Substitutions in a minibinder against Actinomycetospora GrpE

The target was the GrpE protein from Actinomycetospora.

Target sequence: MIAPTAERAALVELCIDLADRLRTTGPGLRARLHRGLADVGVVPVEPDGLPFDGAHHDAVDCEPTTDPARDRTVASTERTGYLDHGHVLRRPEVVVYALETATEEDR

Starting binder sequence: RSSSSSAEKALLMRLSKLVEDILKEFEEEFEEDSDDDSDSDEEYEELQEFFKYVIETFRQIIERAAQ

Predicted complex (target, then binder):
């Protein structure tokens, strides 16, 4: 089994930093960069609307909800995650809906 | 010891070209937006330093990969 070269890893990390910088100022260019990263096996992870998965997502905040269908789903992605051939380069940082149950004292 | 495939190196060179094209296009759009007073000179300098850092780092990495 052969690990990726240090050069490839450094290039990928630099592309990820660039994509972060382009998020608001160049979204079309960011999309092009993501397509090029996909050609080398690096895919972005923005799991908005999907179930929260603690093995693959980092929850950095919670958003209360009264809708049970939203409970423990991703409300937003604060920082895009990336996979490289299925290996985690960076987990997405997400806000997760938390069902608000204020009718009982909880223990 | 086995080395990276030449196909992978070719893909990385294509990614490098893409990044250079992206930065060039971004600079063209940025230059049009900042054709104004000098109020944004420090942000413009910081962005230029970031682009310079990206380009130089990319070049060094490609040189190491080419050996």
């Amino acid at each position: 089994m052969i690990a990726p070269t240090a050069e490839r890893a450094a290039l990928v990390e630099l592309c990820i930093d660039l994509a972060d910088r382009l998020r608001t100022t160049g979204p079309g260019l960011r999309a092009r960069l993501h397509r090029g990263l996909a050609d080398v096996g690096v895919v972005p992870v923005e799991p908005d609307g999907l179930p929260f998965d603690g093995a693959h997502h980092d929850a950095v905040d919670c958003e209360p909800t009264t809708d049970p269908a939203r409970d423990r789903t991703v409300a937003s992605t604060e920082r895009t995650g990336y996979l490289d051939h299925g290996h985690v380069l960076r987990r997405p940082e997400v806000v997760v809906y938390a069902l608000e149950t204020a009718t009982e004292e909880d223990r | 010891r086995s080395s990276s495939s030449s196909a992978e190196k070719a893909l990385l060179m294509r990614l490098s070209k893409l990044v250079e094209d992206i930065l060039k296009e971004f600079e063209e759009e940025f230059e049009e937006d900042s054709d104004d007073d000098s109020d944004s000179d420090e942000e413009y300098e910081e962005l230029q330093e970031f682009f310079k850092y990206v380009i130089e780092t990319f070049r060094q990495i490609i040189e190491r990969a080419a050996q």

All structures and outcomes here came from computational prediction, and none was measured in an experiment.

Design 1. E8K and L47W were made in the starting binder, the first baseline. E8 had only grazed target R8, and L47 had grazed target R21. The calculation showed no clear preference, and the baseline stayed. K8 lay against target P4, while W47 reached target R21 and T25. Extra contact at the two ends of the site apparently added little.

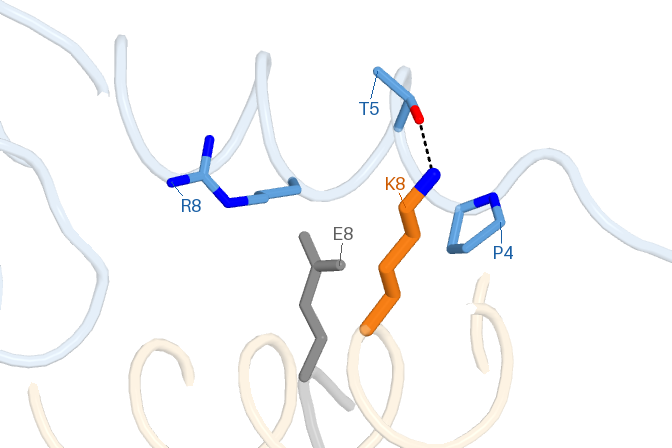
E8K is shown near target P4, T5 and R8, with the old side chain gray, the new one orange and target residues blue. Dashes in these pictures mark polar contacts in a single prediction; the description keeps to bonds found in a majority of the models.

Design 2. L12K, F50K, R64H and A65V were combined. L12 had rested on target R8 and L11, and F50 on target L18 and R21. R64 and A65 had both met target E7, R64 through a salt bridge. The set was strongly disfavored by the calculation and was dropped. No reliable binding pose emerged. Placing lysines against target leucines probably cost hydrophobic packing, although no single substitution could be blamed.

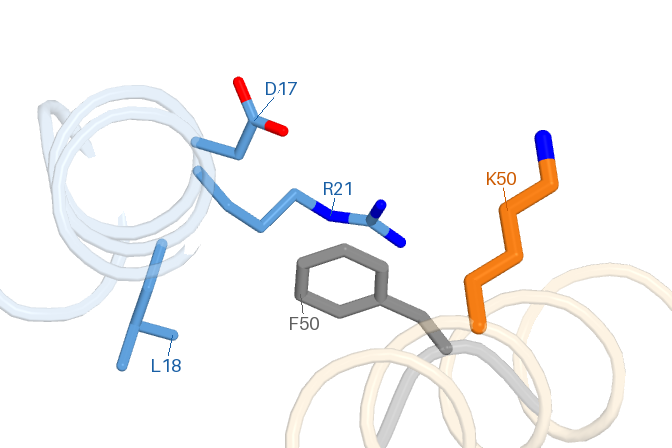
F50K is overlaid on the baseline pose beside target D17, L18 and R21.

Design 3. The substitutions were L11Q, L12Y, L15A and E25I. In the baseline, binder L11 brushed target D39 and V40, L12 touched target R8 and L11, and L15 sat against target C15, G36 and V40. E25 touched target L29 and paired with target R32. The modelled interface deteriorated sharply, so the baseline was kept. The binder could not be placed with confidence. Shrinking L15 while enlarging nearby L12 may have spoiled the fit of helix 1.

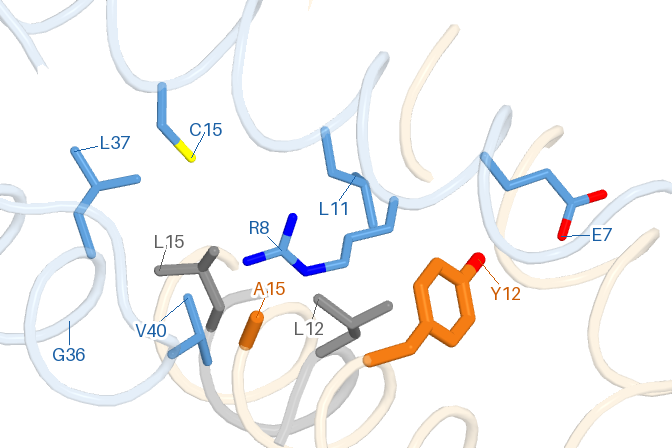
L12Y and L15A are shown with target R8, L11, C15, G36 and V40.

Design 4. Y53P replaced a helix 2 tyrosine that had marginal contact with target L14. This was a poorer predicted binder and was not kept. P53 made no lasting target contact, and binder F50 lost its contact with target L18. Proline lacks the backbone NH needed for helical hydrogen bonding, so it probably disturbed the helix that presented F50.

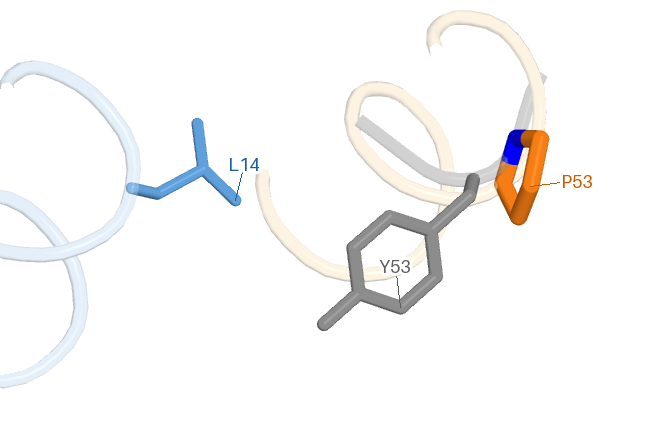
Y53P is shown beside target L14.

Design 5. S2M changed a serine in the binder's N-terminal loop that had no consistent contact with the target. The prediction hardly moved, and the baseline remained. M2 also stayed clear of the target, presumably leaving its hydrophobic side chain nothing to cover.

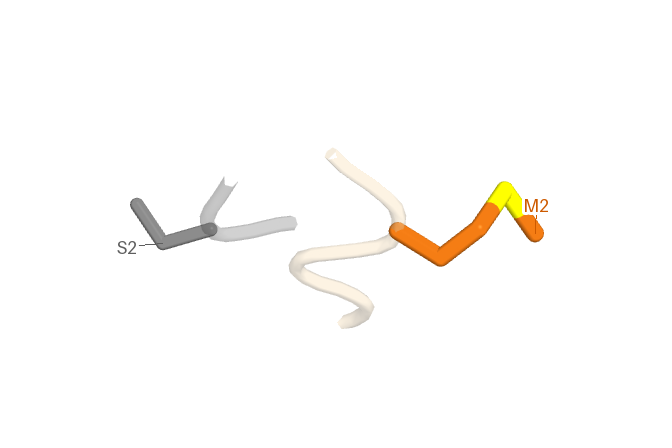
S2M is shown with the old binder overlaid on the new pose and no target residue close enough to draw.

Design 6. L18I, I22N, E25D and F26W were made along helix 1. Binder L18 had touched target R32, and I22 had lain among target L29, R32 and L33. E25 had met target L29 and R32, and F26 had covered target L22, T25 and L29. The modelled interface was about as good as before, and the set was not adopted. I18 touched target G36, N22 hydrogen-bonded to the backbone of target L29, and D25 kept the salt bridge to target R32. W26 retained target T25 and L29, while binder F51 picked up target L22. Gains and losses may have cancelled.

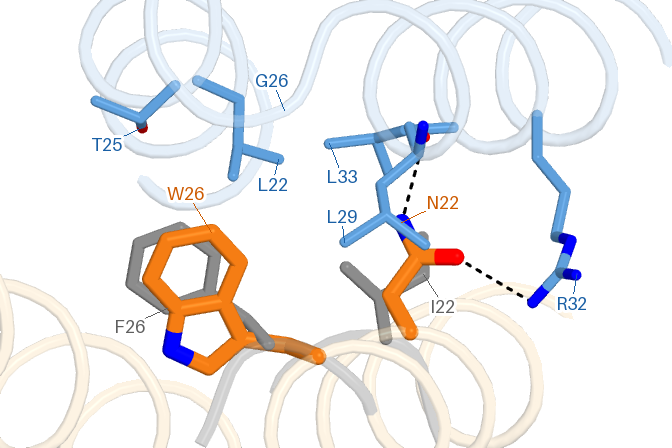
I22N and F26W are shown with target L22, T25, L29, R32 and L33.

Design 7. F26Y added a hydroxyl to the ring that lay over target L22, T25 and L29. It was neither favored nor disfavored, and the baseline stood. Y26 touched the same residues, suggesting that the ring supplied the packing and the hydroxyl was simply accommodated.

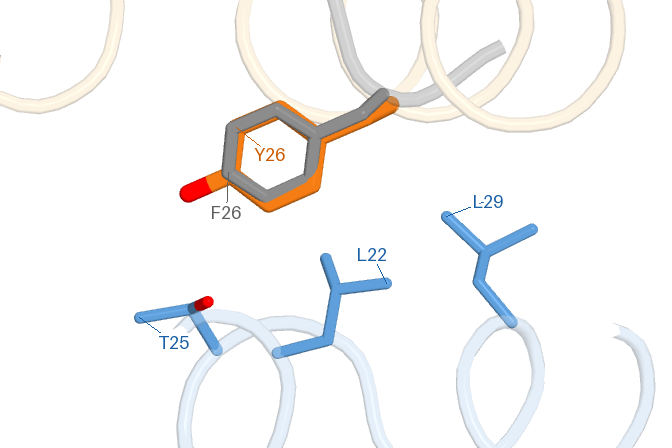
F26Y is shown against target L22, T25 and L29.

Design 8. E25D, this time alone, shortened the glutamate that touched target L29 and formed a salt bridge with target R32. The substitution was predicted to stabilize the complex and became the baseline. D25 kept the salt bridge but left target L29. On helix 2, F50 gained target L14, F51 gained target L22 and T57 gained target L11, although F58 lost target L14. Since the charge pair was present both times, the benefit may have come from a small resettling of the binder.

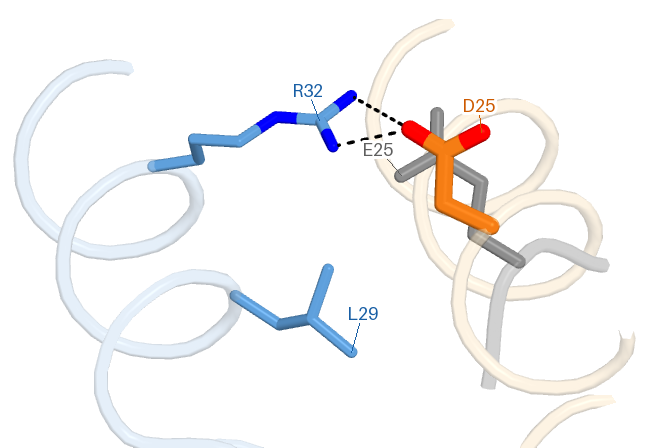
E25D is shown with target L29 and R32.

Design 9. T57K and I61V were paired on helix 2, where T57 had touched target L11 and L14, and I61 had touched target E7 and L11. The modelled interface improved, and both were carried forward. K57 lay against target L14, as the hydrocarbon stem of a lysine can, and V61 kept the isoleucine's partners. With no new partner gained, the contacts did not explain the improvement or show which substitution caused it.

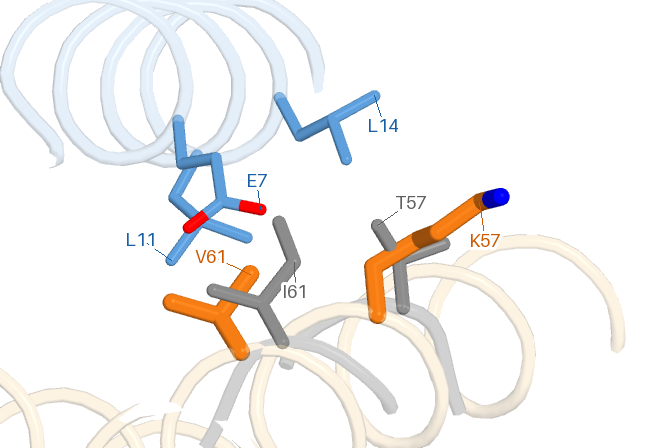
T57K and I61V are shown with target E7, L11 and L14.

Design 10. S4K, S5D, L15K and F51W were introduced together. Neither loop serine had engaged the target. L15 had nestled against target C15 and L37, and F51 against target L18 and L22. The result was a much poorer predicted binder, with no dependable pose, and it was discarded. Burying the charge of K15 in a nonpolar patch was a plausible cause, but the bulkier W51 could also have contributed.

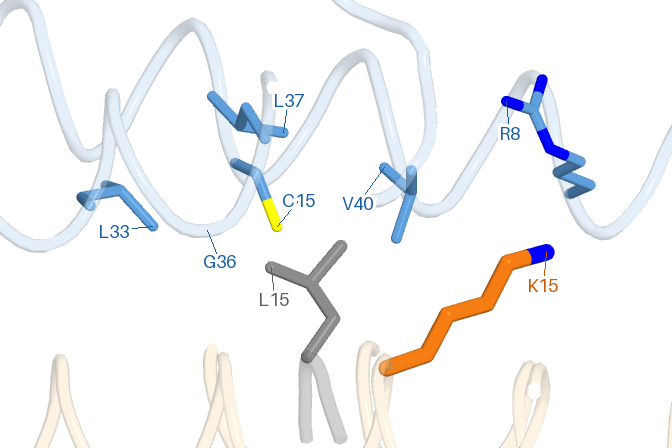
L15K is overlaid on the baseline pose near target C15, L33, G36, L37 and V40.

Design 11. D25L exchanged the aspartate paired with target R32 for a leucine. Predicted stability was essentially unchanged, so D25 stayed. L25 leaned on target L29 and R32. Nonpolar contact apparently made up for the lost salt bridge, implying that this position did not require a charge.

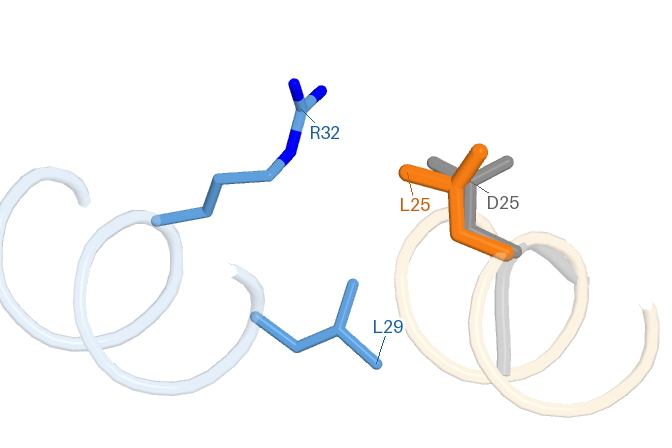
D25L is shown beside target L29 and R32.

Design 12. L11E put an acid in place of the binder leucine that touched target V40. The calculation favored it, and it entered the baseline. E11 kept the contact with target V40 and added a salt bridge to target R8, while binder L15 shifted from target C15 toward G36. Glutamate probably suited this mixed surface, with its stem beside the valine and its tip at the arginine.

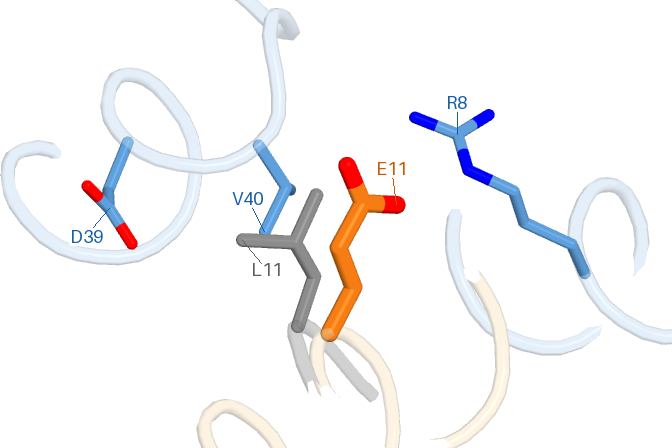
L11E is shown with target R8, D39 and V40.

Design 13. The substitutions were E8Y, L12N, V54L and F58M. E8 had touched target P4 and R8 and hydrogen-bonded to the backbone of target T5. L12 had met target R8 and L11, V54 target L14, and F58 target L11 and C15. The set was predicted to destabilize the complex severely and was rejected. Y8 kept only target P4, and N12 and M58 kept only target L11, although L54 added target L18. Binder L15 traded target G36 and L37 for C15. Thinner hydrophobic cover around target L11 and the lost hydrogen bond may both have mattered.

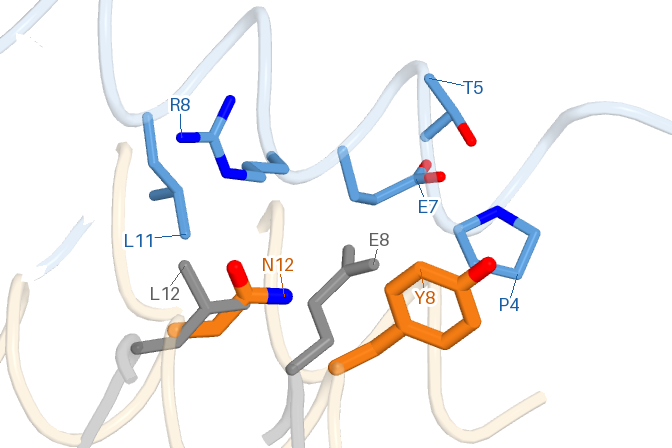
E8Y and L12N are shown near target P4, T5, R8 and L11.

Design 14. S4F, E8Q, R14F and E32A were combined. Binder S4 and E32 had made no regular target contact, E8 had engaged target P4, T5 and R8, and R14 had formed a salt bridge with target D39. This was a better predicted binder and became the baseline. F4 settled against target P4 and E7, and F14 spread over target G36, D39 and V40. Q8 only skimmed target P4, A32 remained free, and binder L15 lost target G36 and L37. The new rings probably outweighed the lost polar contacts, with glycine leaving room for F14, but neither was tested alone.

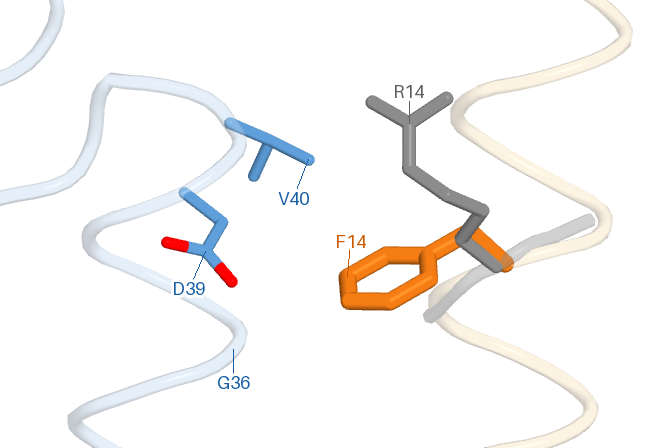
R14F is shown against target G36, D39 and V40.

Design 15. E29L replaced a binder glutamate that had been at the fringe of target L29. The modelled interface neither improved nor deteriorated, and the baseline was retained. The new leucine merely brushed target T25, so it was probably too peripheral to bury much surface.

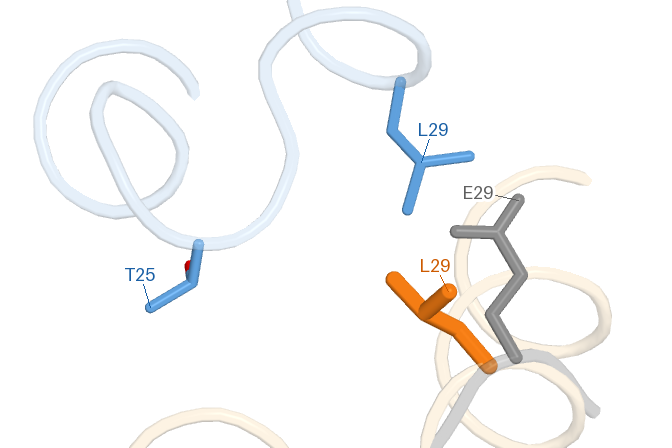
E29L is shown near target T25 and L29.

Design 16. S3D, E11Q, L18E and E43H were made together. S3 had grazed target P4, and E43 had stood clear of the target. E11 had paired with target R8 and touched target V40, while binder L18 had rested on target L33 and G36. The calculation disfavored the set, which was not kept. D3 and H43 behaved like their predecessors. Q11 lost the salt bridge, E18 made no sustained contact, and binder F4 and F14 lost target E7 and V40, respectively. An acid facing nonpolar surface at position 18 was a likely liability, though it was not isolated.

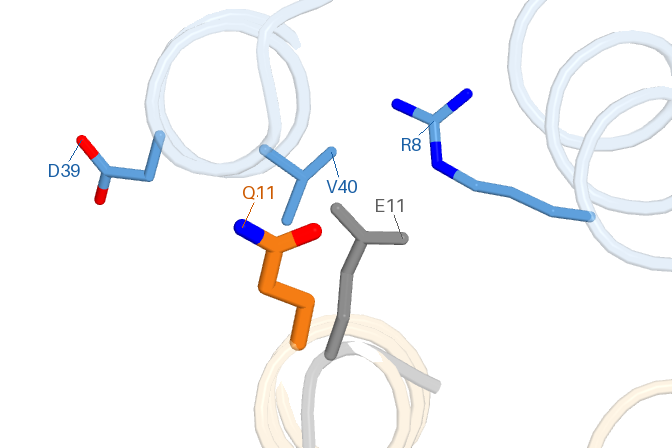
E11Q is shown with target R8, D39 and V40.

Design 17. The substitutions were E11D, L15R, I22K and F30Y. E11 had engaged target R8 and V40, L15 had touched target V40, and I22 had fitted among target L29, R32 and L33. F30 had no persistent target contact. The modelled interface deteriorated badly, leaving no convincing pose, and the baseline stayed. R15 and K22 would have brought positive charges into hydrophobic packing, K22 close to target R32, which may explain the loss.

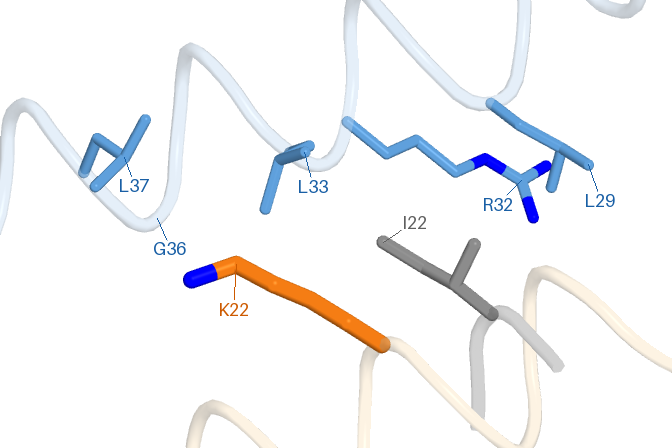
I22K is shown with target L29, R32, L33, G36 and L37.

Design 18. I22T put a smaller, more polar residue where isoleucine had met target L29, R32 and L33. Predicted binding was about the same, and I22 was retained. T22 still touched target L29 and L33, while binder L18 picked up target R32 and binder L47 reached target L22. Threonine's similar branched shape probably preserved enough of the fit.

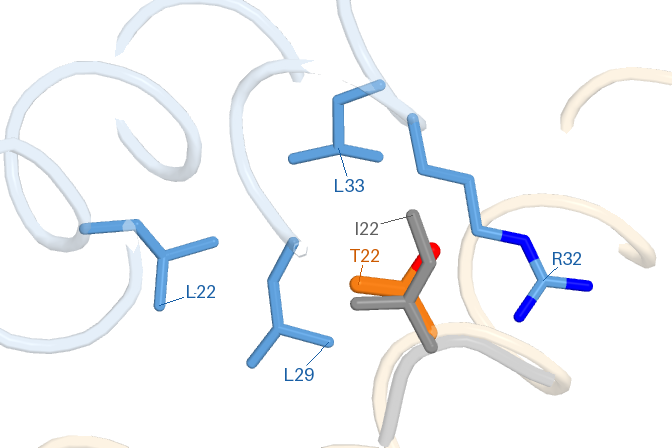
I22T is shown among target L22, L29, R32 and L33.

Design 19. E11V replaced the glutamate that touched target V40 and formed a salt bridge with target R8. The calculation was indifferent, and the baseline was unchanged. V11 kept target V40, and binder L12 took up contact with target R8. The salt bridge was therefore dispensable in this background, perhaps because neighboring packing compensated.

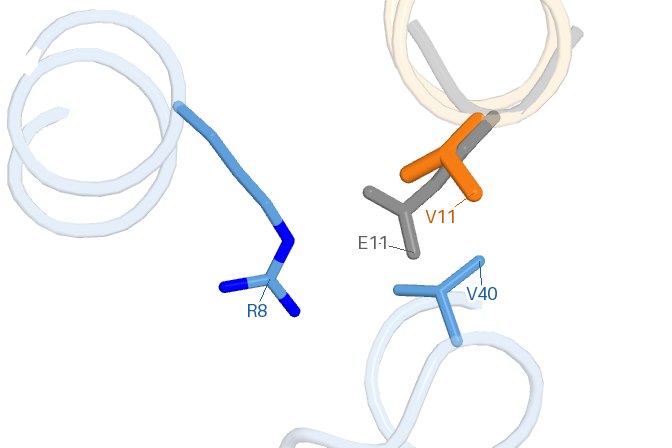
E11V is shown beside target R8 and V40.

The best overall was design 14, a far better predicted binder than the start, with a confidently modelled interface. It carried S4F, E8Q, L11E, R14F, E25D, E32A, T57K and I61V.

Final binder sequence: RSSFSSAQKAELMFLSKLVEDILKDFEEEFEADSDDDSDSDEEYEELQEFFKYVIEKFRQVIERAAQ

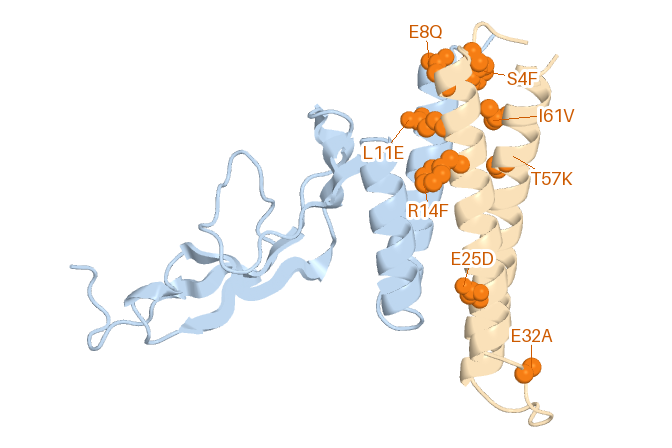
The final complex is shown with the target pale blue, the binder pale orange and side chains that differ from the start as orange spheres.

The predictions favored two binder helices laying nonpolar side chains across the target's leucine-rich face. On helix 1, L12 met target L11, L15 met target V40, V19 met target L18, and L18, I22 and F26 covered the stretch around target L29, L33 and G36. On helix 2, F50 and F51 flanked target L18, Y53, V54 and K57 gathered at target L14, and F58 and V61 covered target L11. Phenylalanines at binder positions 4 and 14, favored as part of a set, extended this surface to target P4 and the G36 to V40 patch. Position 26 also accepted tyrosine, and position 22 accepted threonine.

At the edges, the calculation favored binder E11 over leucine opposite target R8, and D25 over glutamate opposite target R32, while binder R64 paired with target E7. Valine at 11 and leucine at 25 did about as well as the acids, so those charges were optional. The predictions argued against proline within helix 2 and, less certainly, against replacing binder L12 or L15 or putting charges at positions 18, 22 and 50, all tested only in combinations. Adding hydrophobic residues at outlying positions 2 and 29 brought no predicted gain.